# A nanobody against the flagellar protein FliT

The starting design was a 113-residue nanobody (VHH) modelled against FliT, a flagellar protein from Burkholderiaceae. All structures and outcomes here were computed rather than measured, with each sequence change judged by how a structure prediction model scored the interface.

Target sequence: MHPIDNDRQLAFAADARAALKELYLVSGAAAQLGASGLQVQDMQWQAIERAVRNASAVLRVRDGSGASDGSGASNGSESEAMKSLQRLSMLCDELLGRRAMGHVCPSTIWRDLARAGRDAYEQIDA

Starting nanobody: DVQLVESGGGLVQPGGSLRLSCAASESSFWIIFMAWYRQGPGEQRELVAVIDHLGIPNYADSVKGRFTISRDNAKNMVYLLMSNLRPEDTAVYYCNRNGEDPWGQGTQVTVSS

Predicted structure:
Amino acid sequence: MHPIDNDRQLAFAADARAALKELYLVSGAAAQLGASGLQVQDMQWQAIERAVRNASAVLRVRDGSGASDGSGASNGSESEAMKSLQRLSMLCDELLGRRAMGHVCPSTIWRDLARAGRDAYEQIDA
Amino acid sequence: DVQLVESGGGLVQPGGSLRLSCAASESSFWIIFMAWYRQGPGEQRELVAVIDHLGIPNYADSVKGRFTISRDNAKNMVYLLMSNLRPEDTAVYYCNRNGEDPWGQGTQVTVSS
């Protein structure tokens, strides 16, 4: 029975808007580089990987590890932030996986990431 | 939305220098990834340089060593310092964050003797 240890970890990982902001910032320049066929630097890949790990933790807490309470009453904009976070995280995770296997990261995935980031910007600026 | 206005273009001789400016309308400049693109006559737009929120730049091979992108978050400005200009650098230069619409009017750079 260790609810106190989890409360602090969940509080730090529970803010979907903060996780979305981090992921948006680290992935945006990379998306433009990749969509143009230019190399994404190792430091940018590392930042993306860290942001994806954080996003996954936030998504797991909100959707599956505890009570999914669909209440969202005070968090209507947070629910949209969760959707944006999920989409950005999925695209970044696919790119990370392809990179890890030495596979080509197609420009179409990079362009999808850039578009998803533009759509997510509205959730961050709100 | 953020509005982006390019300026600083002009006519310059080969080997010359020019500094382009991109003014952003929002005080939330730090969350905008900024890039310079250019479009030459009869060509498609191409990425020239990008700068992320940490100020880390990346460049197209064609301009490495000659162009420098920088940002001033306090003034909501992004700059492109172009040195050792060549006739093939002649283009309309645009700043943009995602490589998609909307695009500004751009600023014309003409390198000619």
């Amino acid at each position: 029975m260790h609810p106190i240890d989890n409360d602090r970890q969940l509080a730090f990982a529970a803010d979907a808007r903060a996780a979305l902001k981090e992921l948006y910032l680290v992935s945006g320049a990379a998306a433009q580089l990749g969509a143009s066929g230019l190399q994404v630097q190792d430091m940018q890949w590392q930042a993306i990987e860290r942001a994806v790990r954080n996003a996954s933790a936030v998504l797991r807490v909100r959707d599956g590890s505890g009570a999914s309470d669909g209440s969202g009453a005070s968090n209507g904009s947070e629910s949209e932030a969760m959707k944006s976070l999920q989409r950005l995280s999925m695209l970044c995770d696919e790119l990370l996986g392809r990179r890890a296997m030495g596979h080509v990261c197609p420009s179409t995935i990079w362009r999808d990431l850039a578009r998803a980031g533009r759509d997510a910007y509205e959730q961050i600026d709100a | 939305d953020v509005q982006l206005v390019e300026s600083g273009g002009g006519l310059v001789q080969p080997g010359g220098s020019l500094r382009l400016s991109c003014a952003a309308s929002e005080s939330s400049f730090w969350i905008i990834f900024m890039a310079w693109y250019r479009q030459g006559p009869g060509e498609q737009r191409e990425l020239v340089a990008v700068i992320d929120h940490l100020g880390i730049p990346n460049y197209a091979d064609s301009v490495k060593g000659r162009f420098t992108i920088s940002r001033d978050n306090a003034k909501n400005m992004v700059y492109l310092l172009m040195s050792n200009l060549r006739p093939e650098d002649t283009a309309v230069y645009y700043c943009n964050r995602n490589g998609e619409d909307p695009w500004g009017q751009g600023t014309q750079v003409t390198v000619s003797s």

Residues are numbered sequentially along each chain, not by an antibody scheme.

The nanobody lay across a largely helical surface. Its Phe33 (CDR1) covered target Tyr24, Gly28 and Ala29. In the framework, Tyr37 hydrogen-bonded to target Gln32, and Leu47 rested against target Gln32, Leu33 and Ser36. CDR2 spanned target Leu25, Ala29, Leu33, Gln41 and Met43. From CDR3, Arg97 and Asn98 reached target Tyr121 and Arg118, respectively, while Glu100 formed salt bridges with target Arg115 and Arg118. This design served as the first lead.

## 1. H53M and N58Y

The first candidate combined H53M and N58Y in CDR2 and was expected to be a weaker binder than the starting design. Binder His53 had rested against target Leu25, while Asn58 had contacted target Leu33 and hydrogen-bonded to Gln41. The variant could not be placed reliably. Losing a ring at 53 or crowding a polar site at 58 might have been responsible.

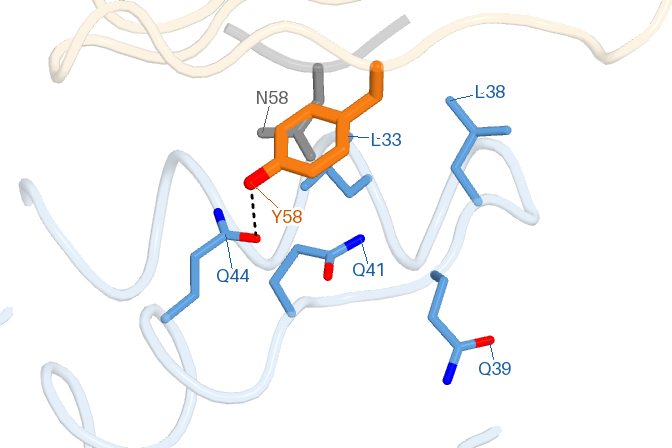
N58Y beside target Leu33, Gln41 and Gln44, with the old side chain gray, the new one orange and target residues blue. These views use one predicted model apiece and draw its polar contacts as dashes; the discussion ignores those that don't recur across predictions.

## 2. I31V and I56Y

Pairing I31V in CDR1 with I56Y in CDR2 was computed to be unfavorable. Binder Ile31 had made no persistent target contact, whereas Ile56 had leaned on target Met43. No dependable binding geometry emerged. A broad tyrosine ring may have suited the methionine less well than a compact aliphatic group, but neither substitution was tested alone.

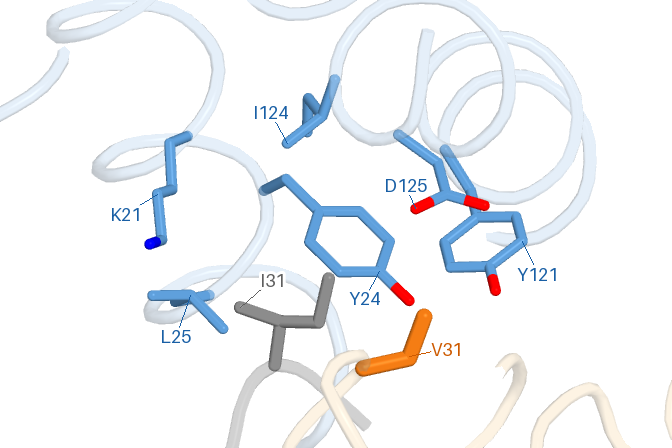
I31V with target Lys21, Tyr24, Leu25 and Tyr121.

## 3. R97H

With R97H alone, in CDR3, the nanobody was predicted to bind more tightly, and it became the current lead. Binder Arg97 had contacted target Tyr121 and made a backbone hydrogen bond to Gln32. His97 only grazed target Tyr24, although binder Trp30 now settled against that tyrosine too. A shorter, largely neutral side chain may have eased the approach of CDR1, but the contacts did not clearly explain the gain.

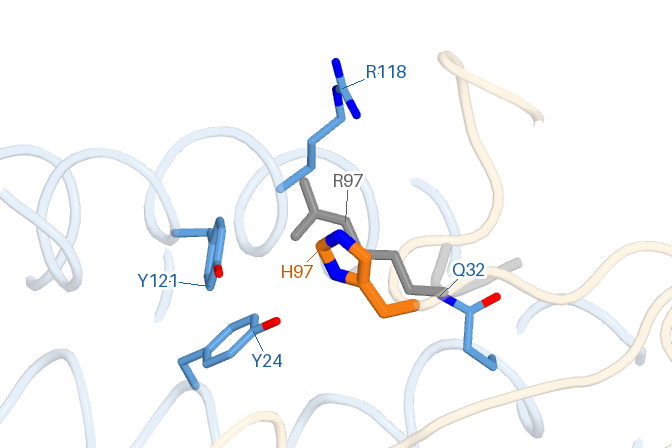
R97H among target Tyr24, Gln32, Arg118 and Tyr121.

## 4. H53Y and P57I

The CDR2 substitutions H53Y and P57I were together predicted to be helpful, and both were carried forward. In the preceding lead, binder His53 had contacted target Val26; the larger Tyr53 ring covered both Leu25 and Val26. Binder Pro57 had only brushed target Gln41, whereas Ile57 made a backbone hydrogen bond to it. Replacing proline frees a backbone NH and relaxes the chain, which may have allowed this bond.

Binder Asn58 also switched its hydrogen bond from target Gln41 to Gln44, Leu47 reached target Leu38, and Trp30 left target Tyr24. The benefit could not be divided between the two substitutions.

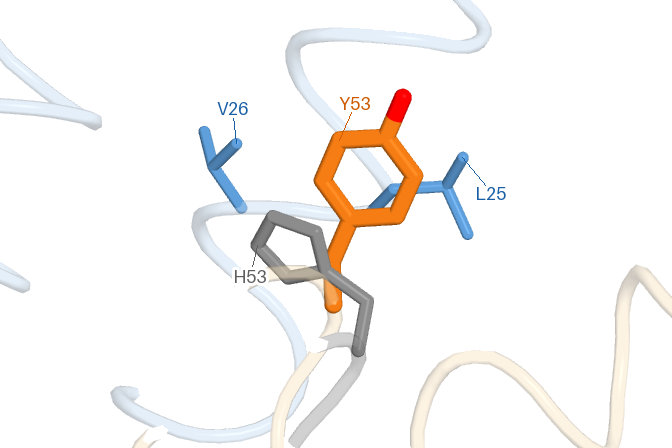
H53Y beside target Leu25 and Val26.

## 5. H97R

The reversion H97R left the score essentially unchanged, so the current lead kept histidine. Binder Arg97 hydrogen-bonded to target Tyr24 and recovered both the backbone bond to Gln32 and the contact with Tyr121. Binder Glu100 gained a salt bridge with target Arg115. These additions brought no net advantage, and histidine's earlier edge apparently depended on the surrounding sequence.

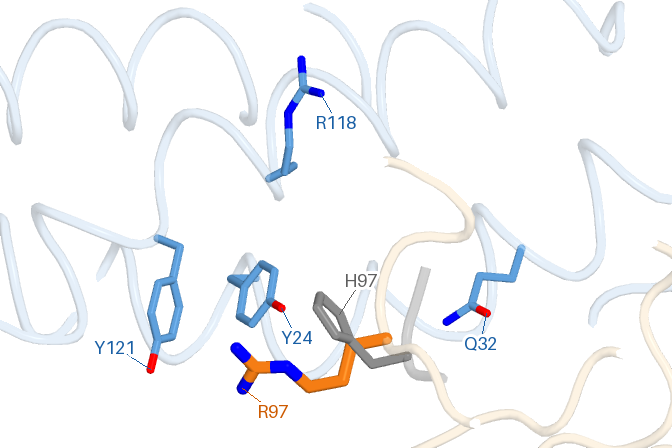
H97R with target Tyr24, Gln32, Arg118 and Tyr121.

## 6. Y53L

The single CDR2 substitution Y53L gave a candidate expected to be a much weaker binder. Tyrosine had spanned target Leu25 and Val26, but leucine reached only Leu25. Binder Asn58 also lost a hydrogen bond to the backbone of target Gln39, while gaining contact with Gln41. Hydrophobicity alone thus seemed insufficient at 53, where the breadth of an aromatic ring probably mattered.

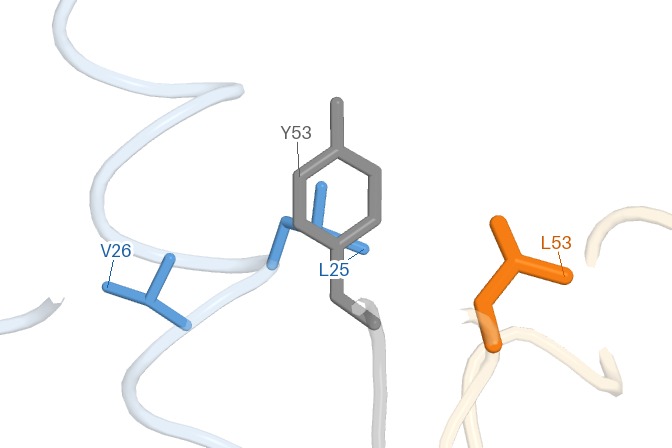
Y53L next to target Leu25 and Val26.

## 7. W30V and I56Q

A candidate carrying W30V in CDR1 and I56Q in CDR2 was far inferior by the score. Binder Trp30 had lacked a steady partner in the current lead, while Ile56 had lain against target Met43 and Gln44. The model found no convincing placement for the variant. A polar amide could have disrupted the nonpolar contact with methionine, although W30V may have contributed.

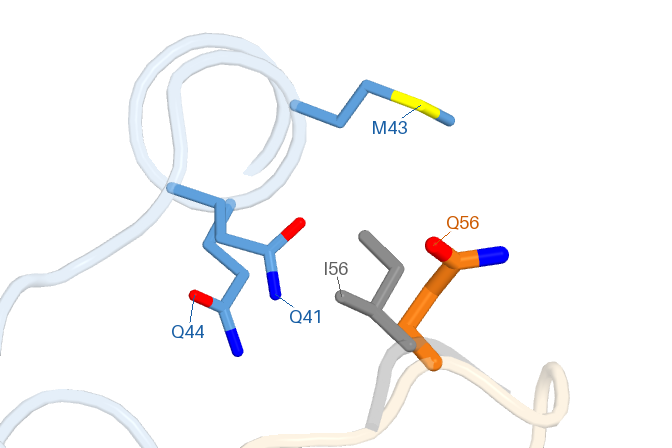
I56Q, laid onto the earlier design's pose, with target Gln41, Met43 and Gln44.

## 8. L54G and N98G

Introducing L54G in CDR2 and N98G in CDR3 was computed to be strongly unfavorable. Binder Leu54 had only skimmed target Ala47, and Asn98 had only skimmed target Gln32, yet the variant's position became uncertain. Such light contacts hardly explained the loss. Glycine permits many more backbone conformations, so the loops may have held their shapes less well.

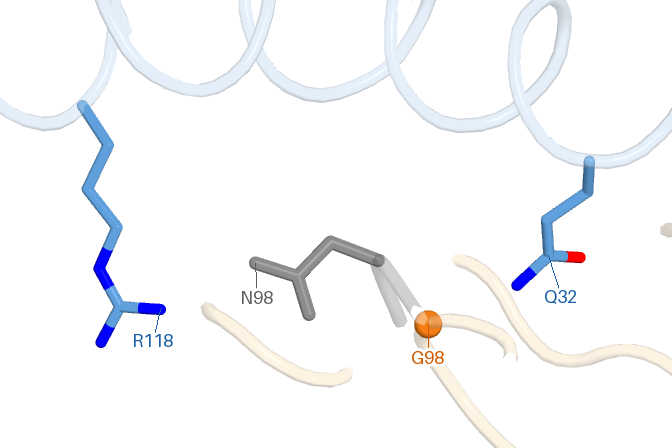
N98G near target Gln32 and Arg118.

## 9. N58H and H97L

N58H in CDR2, together with H97L in CDR3, was predicted to be harmful. Binder Asn58 had contacted target Leu33 and hydrogen-bonded to Gln44 and the Gln39 backbone. His58 instead lay against target Leu38, and Leu97 lost histidine's faint contact with target Tyr24.

The whole nanobody shifted. Its Trp30 gained contacts with target Tyr24 and Arg118, but Phe33 left target Gly28, Leu47 left target Leu33, and Tyr37 lost its bond to target Gln32. The new contacts apparently did not compensate for the disturbed center of the interface.

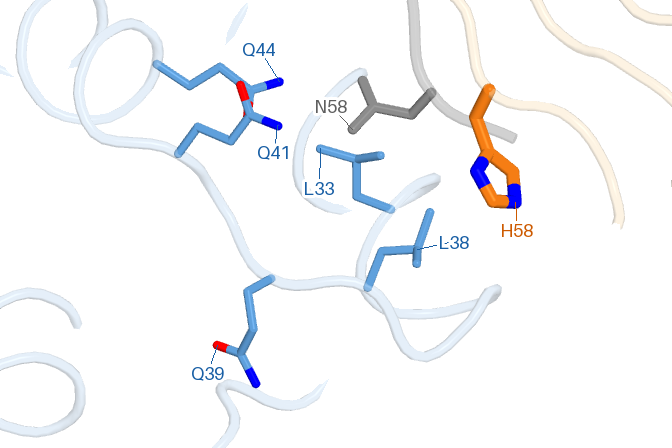
N58H among target Leu33, Leu38, Gln39 and Gln44.

## 10. D52W and D101L

With D52W in CDR2 and D101L in CDR3, the design was predicted to bind far more weakly. Binder Asp52 had hydrogen-bonded to target Gln44, whereas Asp101 had no consistent partner on the target. No trustworthy arrangement of the complex was obtained. Tryptophan cannot accept hydrogen bonds as a carboxylate does and needs much more room, a plausible cause that this pairing did not isolate.

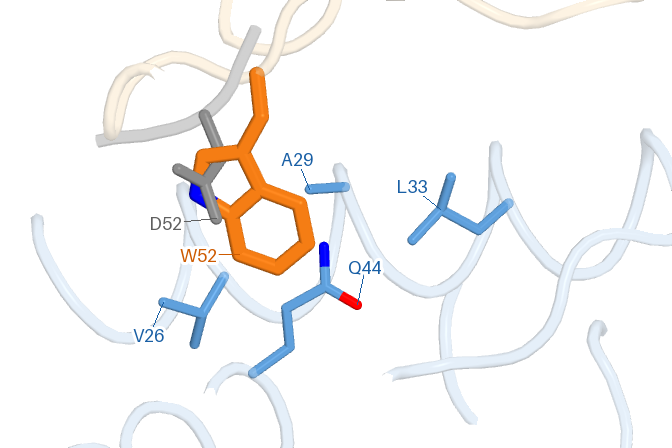
D52W with target Val26, Ala29, Leu33 and Gln44.

## 11. W30I and F33L

The CDR1 pair W30I and F33L proved superior by the score and became the current lead. Binder Ile30 reached target Tyr121, where tryptophan had held no lasting contact. Binder Leu33 retained phenylalanine's contacts with target Gly28 and Ala29 but exchanged Tyr24 for Leu25.

Elsewhere, binder Phe29 met target Ile124, Tyr37 added close contact with target Gln32, and Glu100 met target Ala114, while Leu47 lost target Leu38. The two smaller aliphatic side chains may jointly have let CDR1 fit more snugly against the helices.

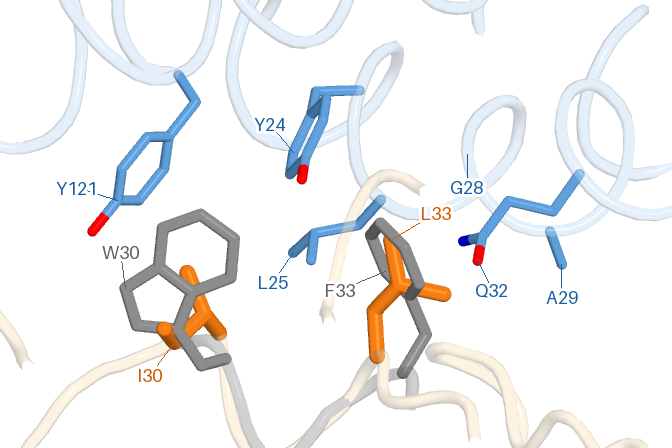
F33L and W30I with target Tyr24, Leu25, Gly28, Ala29 and Tyr121.

## 12. L33G

On its own, L33G in CDR1 was computed to be unfavorable. Binder Leu33 had covered target Leu25, Gly28 and Ala29, and glycine maintained none of these contacts. Binder Leu47 regained target Leu38, without making up the difference. Glycine and alanine leave a shallow depression on a helix, which probably needed a nonpolar binder side chain to fill it.

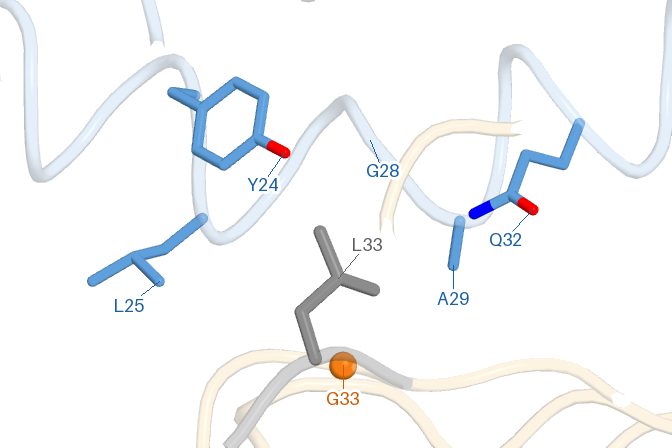
L33G opposite target Leu25, Gly28 and Ala29.

## 13. Y53R and N98I

The candidate with Y53R in CDR2 and N98I in CDR3 was expected to be a far weaker binder. Binder Tyr53 had covered target Leu25 and Val26, while Asn98 had lightly touched target Tyr24, Gln32, Ala114 and Arg118. The variant could not be positioned with confidence. A charge on the nonpolar patch would plausibly be costly, though isoleucine may also have suited the mostly polar surroundings of 98 poorly.

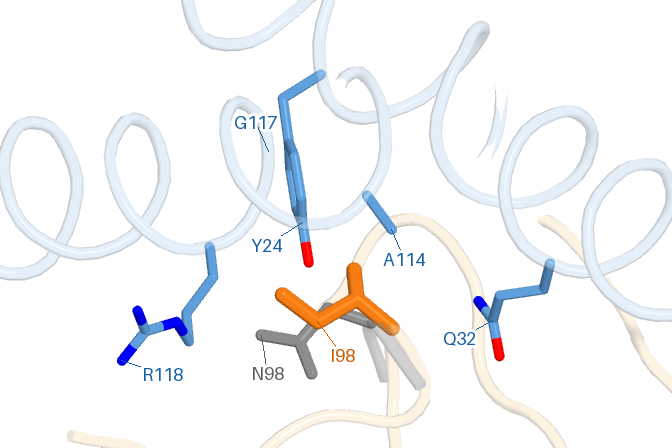
N98I, laid onto the earlier design's pose, with target Tyr24, Gln32, Ala114 and Arg118.

## 14. L54Q and N58R

Combining L54Q and N58R in CDR2 was predicted to be very harmful. Binder Leu54 had sat at the fringe of target Met43 and Ala47, and Asn58 had contacted target Leu33 while hydrogen-bonding to Gln44. The modelled placement became unreliable. Like tyrosine and histidine, arginine may have been too large for position 58, but each had been accompanied by a second substitution.

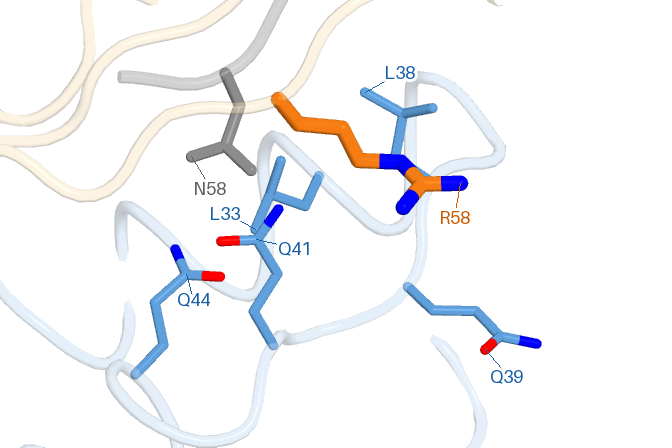
N58R beside target Leu33, Gln41 and Gln44.

## 15. Y53F and N98Q

Y53F in CDR2 with N98Q in CDR3 was predicted to be harmless but no better, and neither was retained. Binder Phe53 covered target Leu25 and Val26 as tyrosine had, suggesting that the hydroxyl was dispensable. The longer Gln98 hydrogen-bonded to target Arg118 and lay against both it and Tyr121. Binder Glu100 lost its own contact with that arginine, so one interaction may simply have replaced another.

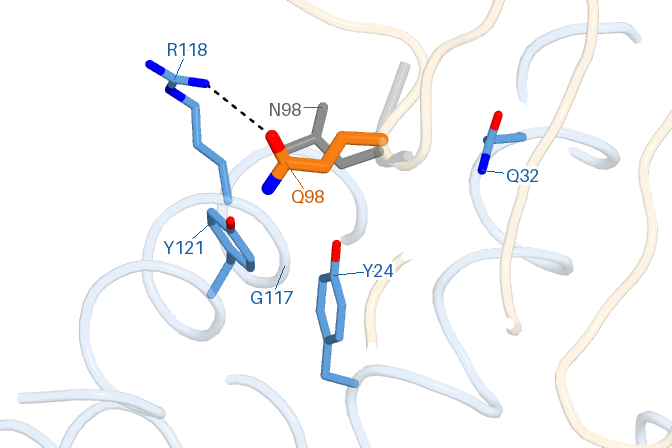
N98Q with target Tyr24, Gln32, Arg118 and Tyr121.

## 16. I30M

The CDR1 substitution I30M was inferior by the score, and the current lead kept isoleucine. Both side chains rested against target Tyr121, so the contacts did not explain the difference. Flexible methionine may have supported the loop less firmly than branched isoleucine.

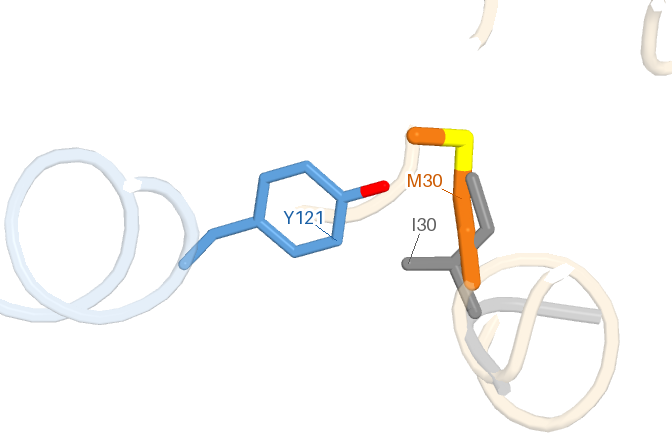
I30M against target Tyr121.

## The resulting design

The best design was candidate 11, which carried W30I, F33L, H53Y, P57I and R97H. It was far superior to the start by the score, and its interface was predicted with confidence.

Final nanobody: DVQLVESGGGLVQPGGSLRLSCAASESSFIIILMAWYRQGPGEQRELVAVIDYLGIINYADSVKGRFTISRDNAKNMVYLLMSNLRPEDTAVYYCNHNGEDPWGQGTQVTVSS

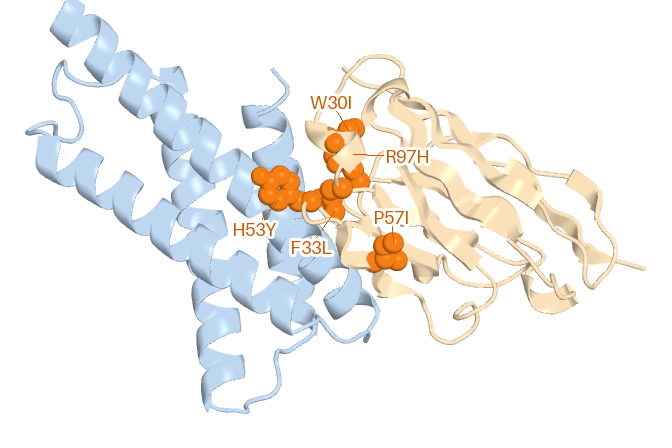
The whole final complex, with the target pale blue, the binder pale orange and side chains that differ from the start as orange spheres.

## What FliT asked of a binder

The predictions favored broad nonpolar coverage of the helix bearing target Leu25, Val26, Gly28 and Ala29. The clearest preferences were an aromatic ring at binder 53 and a space-filling side chain such as leucine at binder 33. Beside them, binder Phe29 lay among target Lys21, Tyr24, Leu25, Tyr121, Ile124 and Asp125, and isoleucine was preferred to methionine at binder 30, against target Tyr121.

Around this core, the favored design combined nonpolar contacts with hydrogen bonds to the target's glutamines. Binder Asp52 and Asn58 bonded to Gln44, the Ile57 backbone to Gln41, and Tyr37 to Gln32. Binder Leu47 and Ile56 covered target Leu33 and Met43, respectively. In the final model, binder His97 also bonded to target Tyr24 and, through a backbone bond, to Gln32, while Glu100 lay against target Ala114 and Arg118. Arginine at 97 had scored comparably in one of its two settings.

Isolated substitutions argued against leucine at 53 and glycine at 33. Paired substitutions cautioned, less decisively, against bulk at 52 and 58, charge at 53, tyrosine or glutamine at 56, and glycine at 54 and 98. Overall, the predictions favored well-fitted nonpolar side chains over the target's nonpolar patches and compact polar ones facing Gln44.